The site on this target, a putative Se/S carrier protein-like domain-containing protein from Bacillota, poses a mixed chemical problem. Nonpolar side chains lie among charged ones across helix, strand and loop, so a binder must cover greasy surface while leaving polar groups with partners or access to water. The binder here is a nanobody (VHH). All structures and binding effects described are computed, not measured.

Target sequence: MINQEELYIIVFESTHHAIAGEKIFKESNYKFDVIPTPREITHSCGLSIRFHKDKLNDVKMKMAEGNILIKGIYEIQKIDKDKIIHQVG

Starting nanobody: QVQLVQSGGGLVQAGGSLRLSCAASVRLSSIIWMGWYRQAPGKQRELVADIFGNGYELYADSGKGRFTISRDNAKNTVYLQMNRLKPEDTAVYYCHAFARGGGGGNAWGQGTQVTVSS

This is the structural model for those sequences.
């Protein structure tokens, strides 16, 4: 079960890259969720991967090694009872 | 394809400082993260530091507290300030960038030697 307070989302350039990214997460035994891409994030590919903040370094390197095309990385922030999605990169 | 051109490095005495620079061929706003890895002879390449598009900085334990990553968006350049250098910091330092979209994705600089003498 993923801690909801410290999460990142990877948004991919295409469904093909989202599927390839998911395979890498599975092969690496990272905890993650595949989610519909949040409406706040413009985009063609409807699938994104949500993962815990402390895995950022491992995840970013795995995506680079796999030549996965990423549209961006976003952080989920809770302010009081609201969720705000903030682009990290 | 993103091109990265490194400068800085060289020979310095232990306790000294060096600043590495890495200029990108694209605006830094097109880059998700950018930073440095290093590789000593006979060792695997390891993370040193990264900076993300929003300014978030990520440091490896080996340089934490001694190294500072920063950027100058006007020059499309990222810097690594290395202070209190130790002989174990001797390595080839590689700039790395990962751009969003079809901007070439994964890019590496040519490498620059840092040698720290006792």
């Amino acid at each position: 079960m993923i801690n909801q307070e410290e999460l990142y989302i990877i948004v991919f350039e295409s469904t093909h890259h989202a599927i390839a990214g998911e395979k890498i997460f599975k092969e690496s035994n990272y905890k993650f969720d595949v989610i519909p891409t949040p409406r706040e994030i413009t985009h063609s590919c409807g699938l994104s991967i949500r993962f815990h903040k402390d895995k950022l370094n491992d995840v970013k390197m795995k995506m680079a090694e796999g030549n996965i095309l990423i549209k961006g990385i976003y952080e989920i922030q809770k302010i009081d009872k609201d969720k705000i999605i903030h682009q990290v990169g | 394809q993103v091109q990265l051109v490194q400068s800085g490095g060289g020979l310095v005495q232990a306790g000294g400082s060096l600043r590495l620079s890495c200029a990108a061929s694209v605006r830094l706003s097109s880059i998700i993260w950018m930073g440095w890895y290093r590789q000593a002879p006979g060792k695997q390449r390891e993370l040193v530091a990264d900076i993300f598009g929003n300014g978030y900085e990520l440091y490896a334990d080996s340089g934490k507290g001694r190294f500072t990553i920063s950027r100058d968006n006007a020059k499309n350049t990222v810097y690594l300030q290395m202070n209190r250098l130790k002989p174990e910091d001797t390595a080839v330092y590689y700039c790395h960038a990962f751009a969003r979209g079809g901007g070439g994705g994964n890019a590496w600089g040519q490498g620059t030697q840092v040698t720290v003498s006792s």

Numbering runs sequentially along each chain rather than by an antibody scheme. Each candidate is built on and compared with the reference, the best design so far, which is initially the starting nanobody.

## Candidate 1

The D50P/Y56L variant is predicted to bind far more weakly than the reference. In CDR2, Asp50 forms a salt bridge with the target's helical Lys60, while Tyr56 only grazes target Tyr8 and Leu56. The variant yields no reliable model of the complex. Proline cannot pair with lysine and may distort the backbone, though the two substitutions cannot be judged separately.

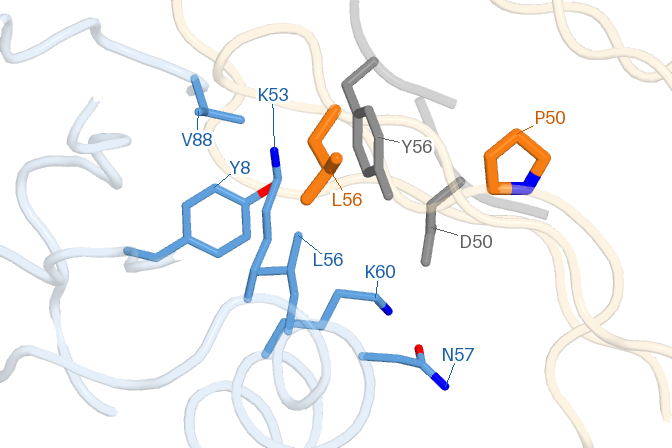
D50P/Y56L on the reference pose near target Tyr8, Leu56 and Lys60, with old side chains gray, new ones orange and target residues blue. Each close-up shows one of several predicted models, with close polar atoms joined by dashes; only those that persist from model to model count as bonds in the text.

## Candidate 2

After W33P/N54G/Y56R/A99V, the binder is predicted to hold the target far more loosely than the reference does. Trp33 in CDR1 originally lies against target Lys60 and Ile73, Asn54 in CDR2 bonds backbone to backbone with target Val88, and Tyr56 and Ala99 make only glancing contact. No convincing pose emerges. Losing the broad indole ring is one plausible cause among the four changes.

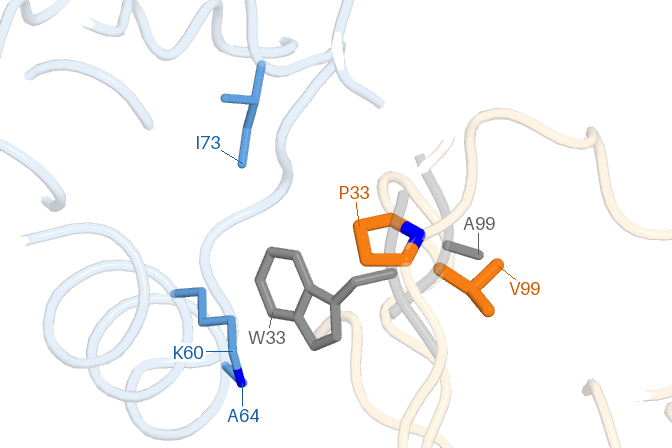
W33P and A99V on the reference pose, with target Lys60, Ala64 and Ile73.

## Candidate 3

Variant I32V/D50S shows a large computed loss in affinity. Ile32 in CDR1 fits against target Ile70, Ile73 and Gly89, and valine offers that nonpolar patch one carbon fewer. Serine removes the charge facing target Lys60. The variant cannot be placed with confidence, and either change could be responsible.

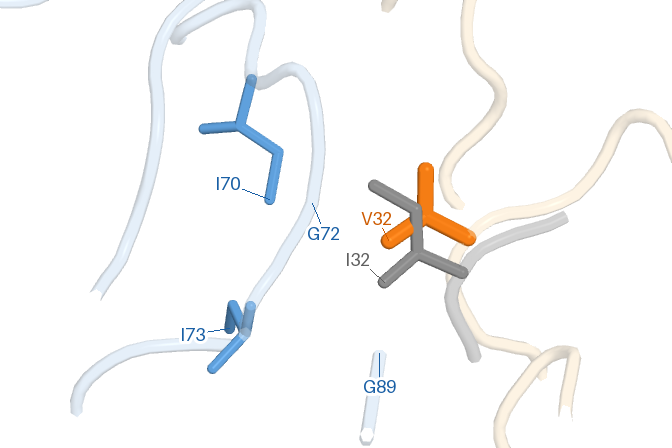
I32V beside target Ile70, Ile73 and Gly89.

## Candidate 4

If the binder takes on N54S/A99L/R100S/G104P, its modelled engagement with the target will likely be preserved. Ser54 keeps the backbone bond to target Val88 and adds another hydrogen bond to that residue's main chain. In CDR3, Ser100 gives up the bonds that arginine makes to the backbone of target Lys71 and Gly89, while Leu99 and Pro104 contribute little contact.

Elsewhere, binder Phe52 reaches target Gly89, and Tyr56 engages target Tyr8 and Val88. Gains and losses may cancel, and the reference stays unchanged.

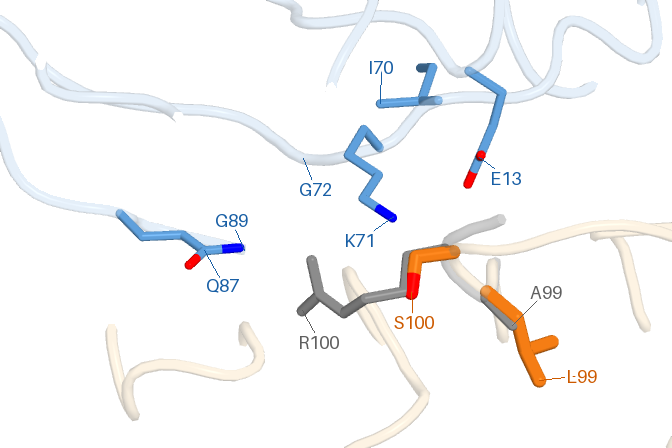
R100S and A99L near target Glu13, Ile70, Lys71 and Gly89.

## Candidate 5

The N54E/Y56M/F98N/G101R variant is expected to bind much more weakly than the reference, and it has no dependable pose. Two substitutions fall in CDR2 and two in CDR3, where Phe98 covers target Ala64 and Ile70 and the Gly101 backbone bonds to target Glu13 and Ile70. Asparagine would cover nonpolar surface poorly and arginine may crowd the backbone pairing, but neither effect is isolated.

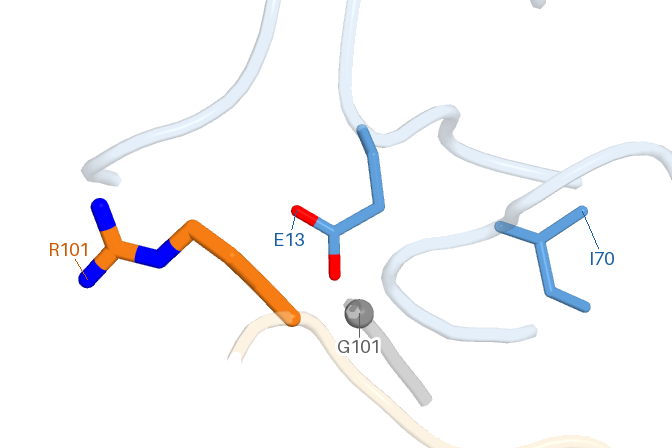
G101R beside target Glu13 and Ile70.

## Candidate 6

After N54G alone, the modelled binder holds the target far more tightly than the reference does. Gly54 retains the backbone bond to target Val88 but no longer packs against it. The backbone bond from binder Gly53 to Val88 also disappears, as do the contacts of binder Tyr37 with target Met61 and Arg100 with target Gly89.

These losses do not explain the gain. Glycine may let the CDR2 turn meet the target strand with less strain. This candidate becomes the reference, and its result suggests that the other substitutions account for the loss in candidate 2.

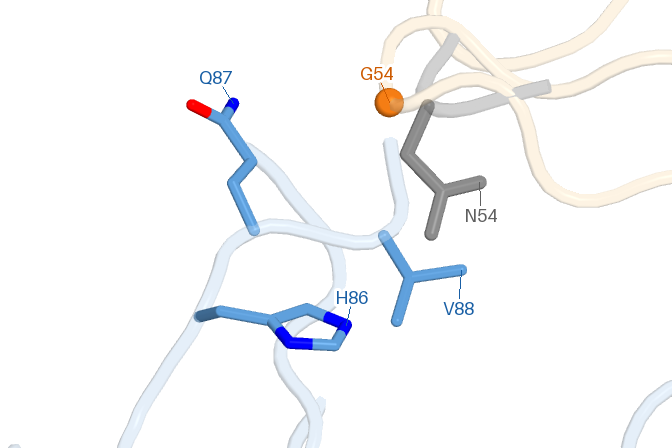
N54G beside target His86, Gln87 and Val88.

## Candidate 7

Variant G101W gives a large predicted drop in affinity. Trp101 keeps the backbone hydrogen bond to target Glu13 and adds packing against it, while neighboring Arg100 stops packing against target Lys71. A bulky ring beside a carboxylate is probably a poor exchange for glycine's flexibility in this loop.

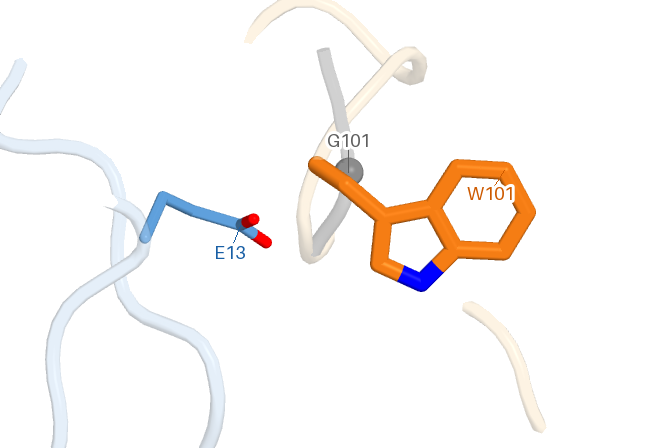
G101W next to target Glu13.

## Candidate 8

With F52L/R100K, engagement is predicted to be severely impaired. Phe52 in CDR2 spans target Leu56, Lys60 and Val88, whereas leucine contacts Val88 and Gly89 and leaves the helix. Lys100 keeps the positive charge but loses the bond to the backbone of target Lys71, and binder Asn106 loses its bond to target Ala64. New framework contacts with target Asn57 and Met61 apparently do not compensate.

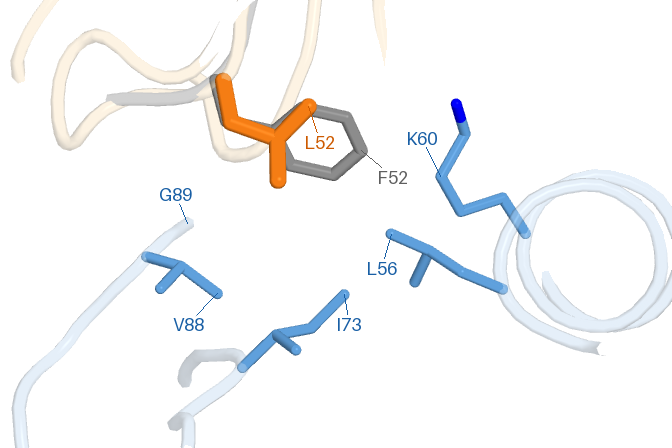
F52L among target Leu56, Lys60, Val88 and Gly89.

## Candidate 9

The G54S/R100S variant is predicted to show far weaker binding than the reference. Ser54 adds packing and a further hydrogen bond at target Val88, while Ser100 loses its hold on target Lys71. Both serines also occur in candidate 4, which matches a design carrying Asn54. Giving up Gly54 may therefore explain much of this loss, despite the extra contacts.

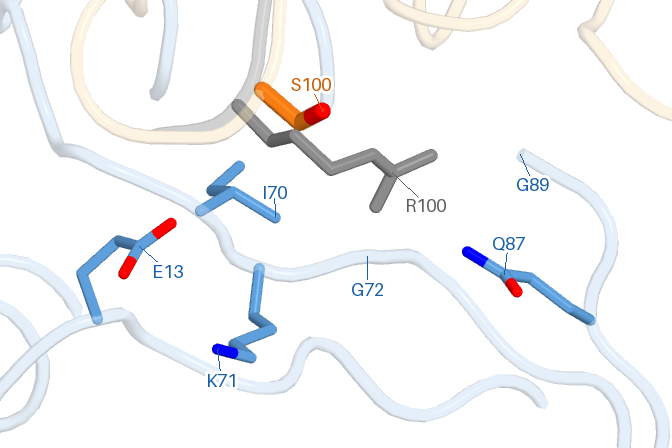
R100S near target Glu13, Ile70 and Lys71.

## Candidate 10

After F98T/G101H, the binder is expected to grip the target much more loosely than the reference does. Thr98 only brushes target Ile70, where phenylalanine covers both it and Ala64. His101 loses the backbone bond to target Glu13. Binder Trp33 picks up target Ile70, but Ile32 loses target Ile73. Both CDR3 changes remove contacts, so they may share the cost.

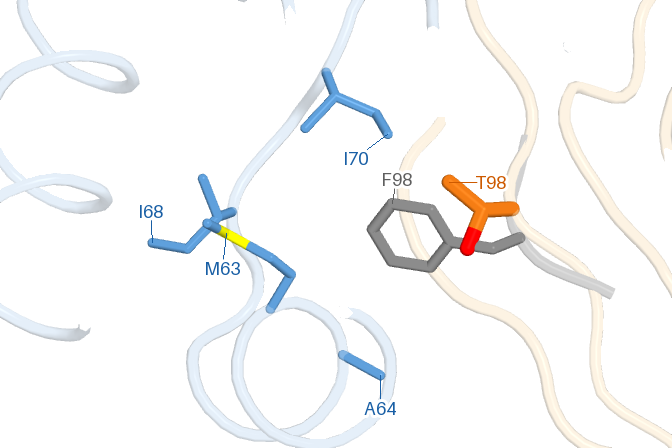
F98T facing target Met63, Ala64, Ile68 and Ile70.

## Candidate 11

Variant I32L/G54T/G55I/G104L brings a large modelled loss in affinity. The nanobody adopts a different pose, in which none of the four new residues makes steady contact. The fit of Ile32 against target Ile70, Ile73 and Gly89 is gone, as is the bond from Gly54 to target Val88. Replacing three glycines with larger residues, two of them beta-branched, may disfavor the original loop shapes.

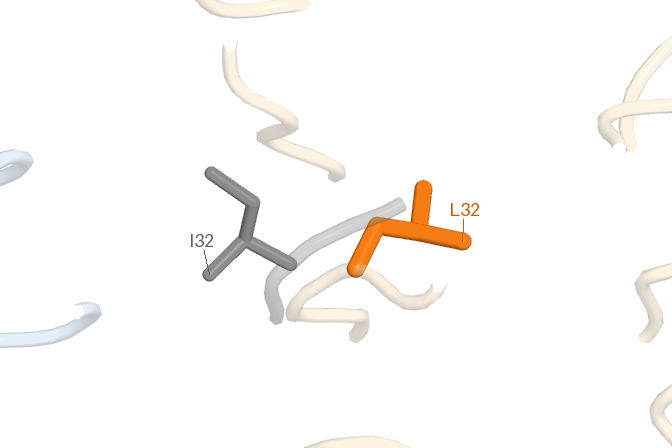
I32L with the reference overlaid on the variant's pose, where no target residue is near enough to draw.

## Candidate 12

If the binder takes on W33V/G53S/Y56K/L58S, its engagement is expected to be greatly impaired. In the reference, Trp33 covers target Lys60 and Ile73, Tyr56 rests on target Leu56, Leu58 meets target Asn57 and Lys60, and Gly53 skims target Val88 and Gly89. No trustworthy pose is found. As in candidate 2, losing Trp33 is a possible cause, though it is never tested alone.

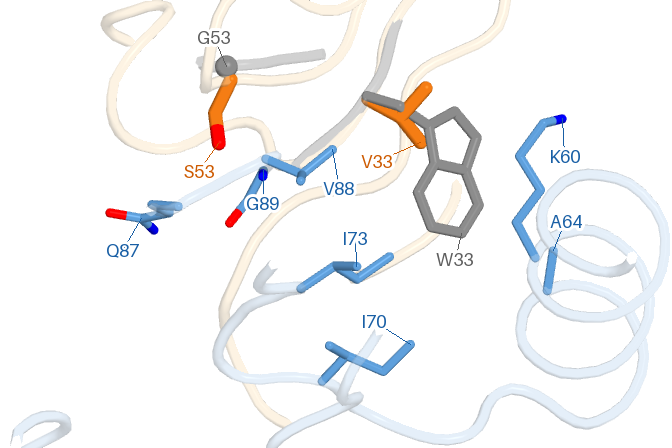
W33V and G53S on the reference pose, near target Lys60, Ile73, Val88 and Gly89.

## Candidate 13

The Y56K/G105P variant is predicted to show stronger binding than the reference. Lys56 keeps tyrosine's contact with target Leu56 and also reaches Val88. In CDR3, Pro105 settles against target Asn67 and Leu69, which glycine hardly meets. Binder Asn106 gains a hydrogen bond to target Asn67, although Arg100 loses packing against target Lys71.

Proline may both add nonpolar surface and stiffen a glycine-rich loop, but its share cannot be separated from that of lysine. Both pass into the new reference.

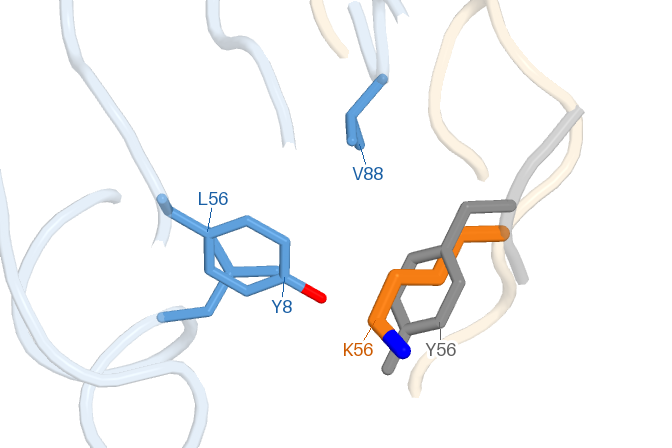
Y56K near target Tyr8, Leu56 and Val88.

## Candidate 14

After G53S/E57P/L58N/G104R, the binder is predicted to hold on more tightly than the reference does. Asn58 trades leucine's packing against target Leu56, Asn57 and Lys60 for a hydrogen bond to Asn57. Ser53 remains marginal, and Pro57 and Arg104 make no lasting contact.

Binder Lys56 leaves target Leu56 and Val88 to form a salt bridge with target Glu75. Binder Phe52 gains target Ile73, and framework Leu47 reaches target Asn57. Better polar pairing around CDR2 may underlie the gain, and all four substitutions are carried forward.

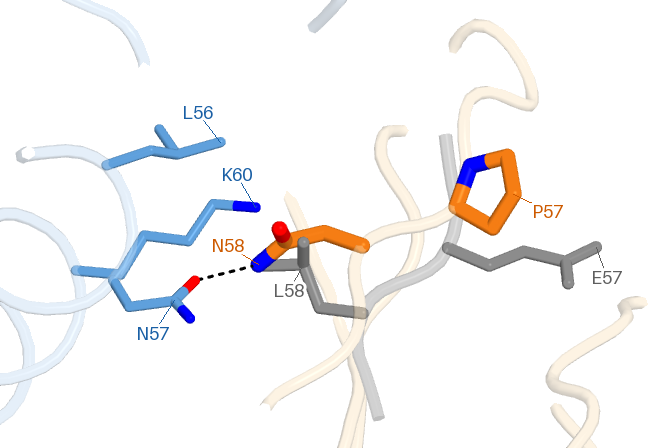
L58N and E57P beside target Leu56, Asn57 and Lys60.

## Candidate 15

Variant N106M shows a computed loss in affinity. Asn106 in CDR3 hydrogen-bonds to the backbone of target Met63, Ala64 and Gly66 at the end of the helix, whereas methionine keeps only the packing against Ala64. Binder Arg100 regains its bond to target Gly89, but Phe52 loses target Lys60. The exposed helix end appears to prefer an amide that can cap it.

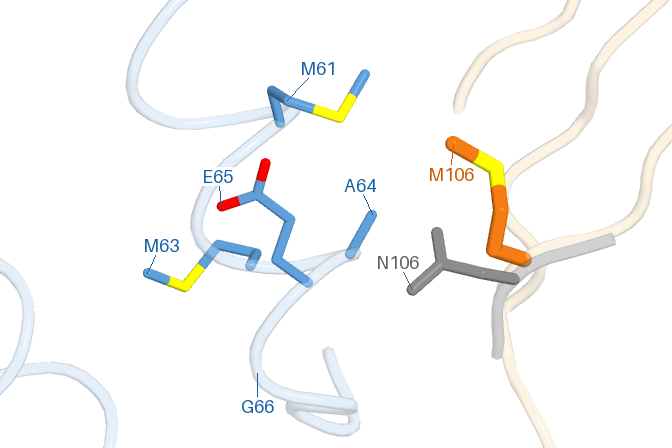
N106M at target Met63, Ala64 and Gly66.

## Candidate 16

With Y59A/F98E, engagement is predicted to be badly impaired, and the complex cannot be modelled with confidence. Tyr59 in CDR2 only skirts target Asn57, but Phe98 lies against target Met63 and Ile70. Placing a carboxylate on this nonpolar patch is the more probable cause, consistent with the other candidates that replace Phe98 with a polar residue.

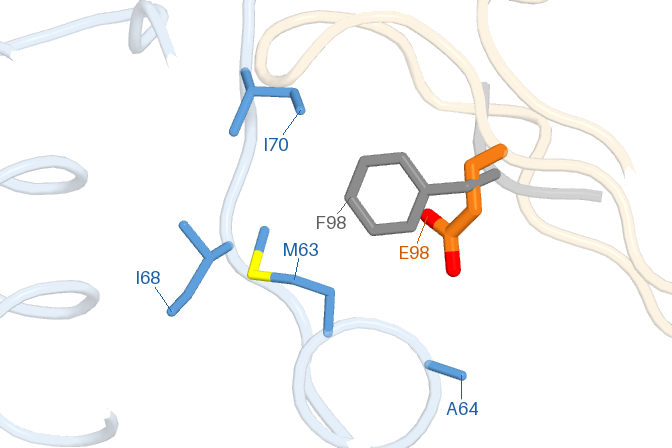
F98E on the reference pose, with target Met63, Ala64, Ile68 and Ile70.

## Candidate 17

The R100N variant is expected to bind more weakly than the reference. Asn100 keeps the hydrogen bond to the backbone of target Lys71 and adds packing against that residue, so the contacts do not account for the decline. Arginine's reach or charge may help, although candidate 4 tolerates serine here alongside other changes.

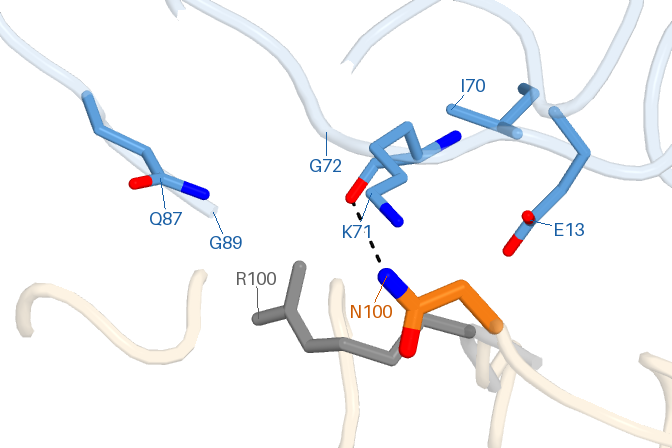
R100N near target Glu13, Lys71 and Gly89.

## The resulting design

Candidate 14 is the best overall, with a confidently modelled interface and far stronger predicted binding than the start. It carries G53S/N54G/Y56K/E57P/L58N/G104R/G105P.

Final nanobody: QVQLVQSGGGLVQAGGSLRLSCAASVRLSSIIWMGWYRQAPGKQRELVADIFSGGKPNYADSGKGRFTISRDNAKNTVYLQMNRLKPEDTAVYYCHAFARGGGRPNAWGQGTQVTVSS

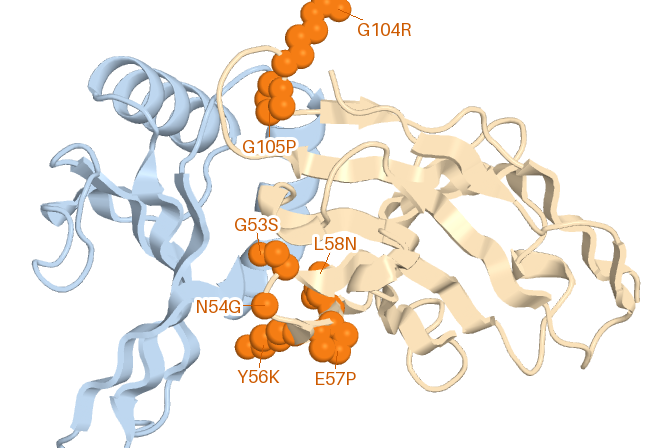
The final complex, with the target pale blue, the binder pale orange and side chains that differ from the start as orange spheres.

## What the target wants

The predictions favor a nonpolar center in which binder Ile32, Trp33, Phe52 and Phe98 together cover target Leu56, Met63, Ile70, Ile73 and Val88, with an acidic Asp50 paired to target Lys60. Every candidate altering one of these five positions fares much worse, although always with other substitutions present.

Around that center, they favor matched polar groups. Binder Lys56 pairs with target Glu6 and Glu75 in the final model, Asn58 bonds to target Asn57, Asn106 caps the helix, and Arg100 bonds to the backbone of target Lys71. Pro105 supplies a compact surface for target Asn67 and Leu69. Glycine is preferred at binder positions 54 and 101, whose backbones meet target Val88 and Glu13, and Gly54 is the only gain traced to a single substitution.

The changes to avoid are smaller or polar residues in the nonpolar center, loss of the charge at position 50, bulk at the two glycines and a nonpolar residue at position 106. Added contacts alone do not imply stronger predicted binding.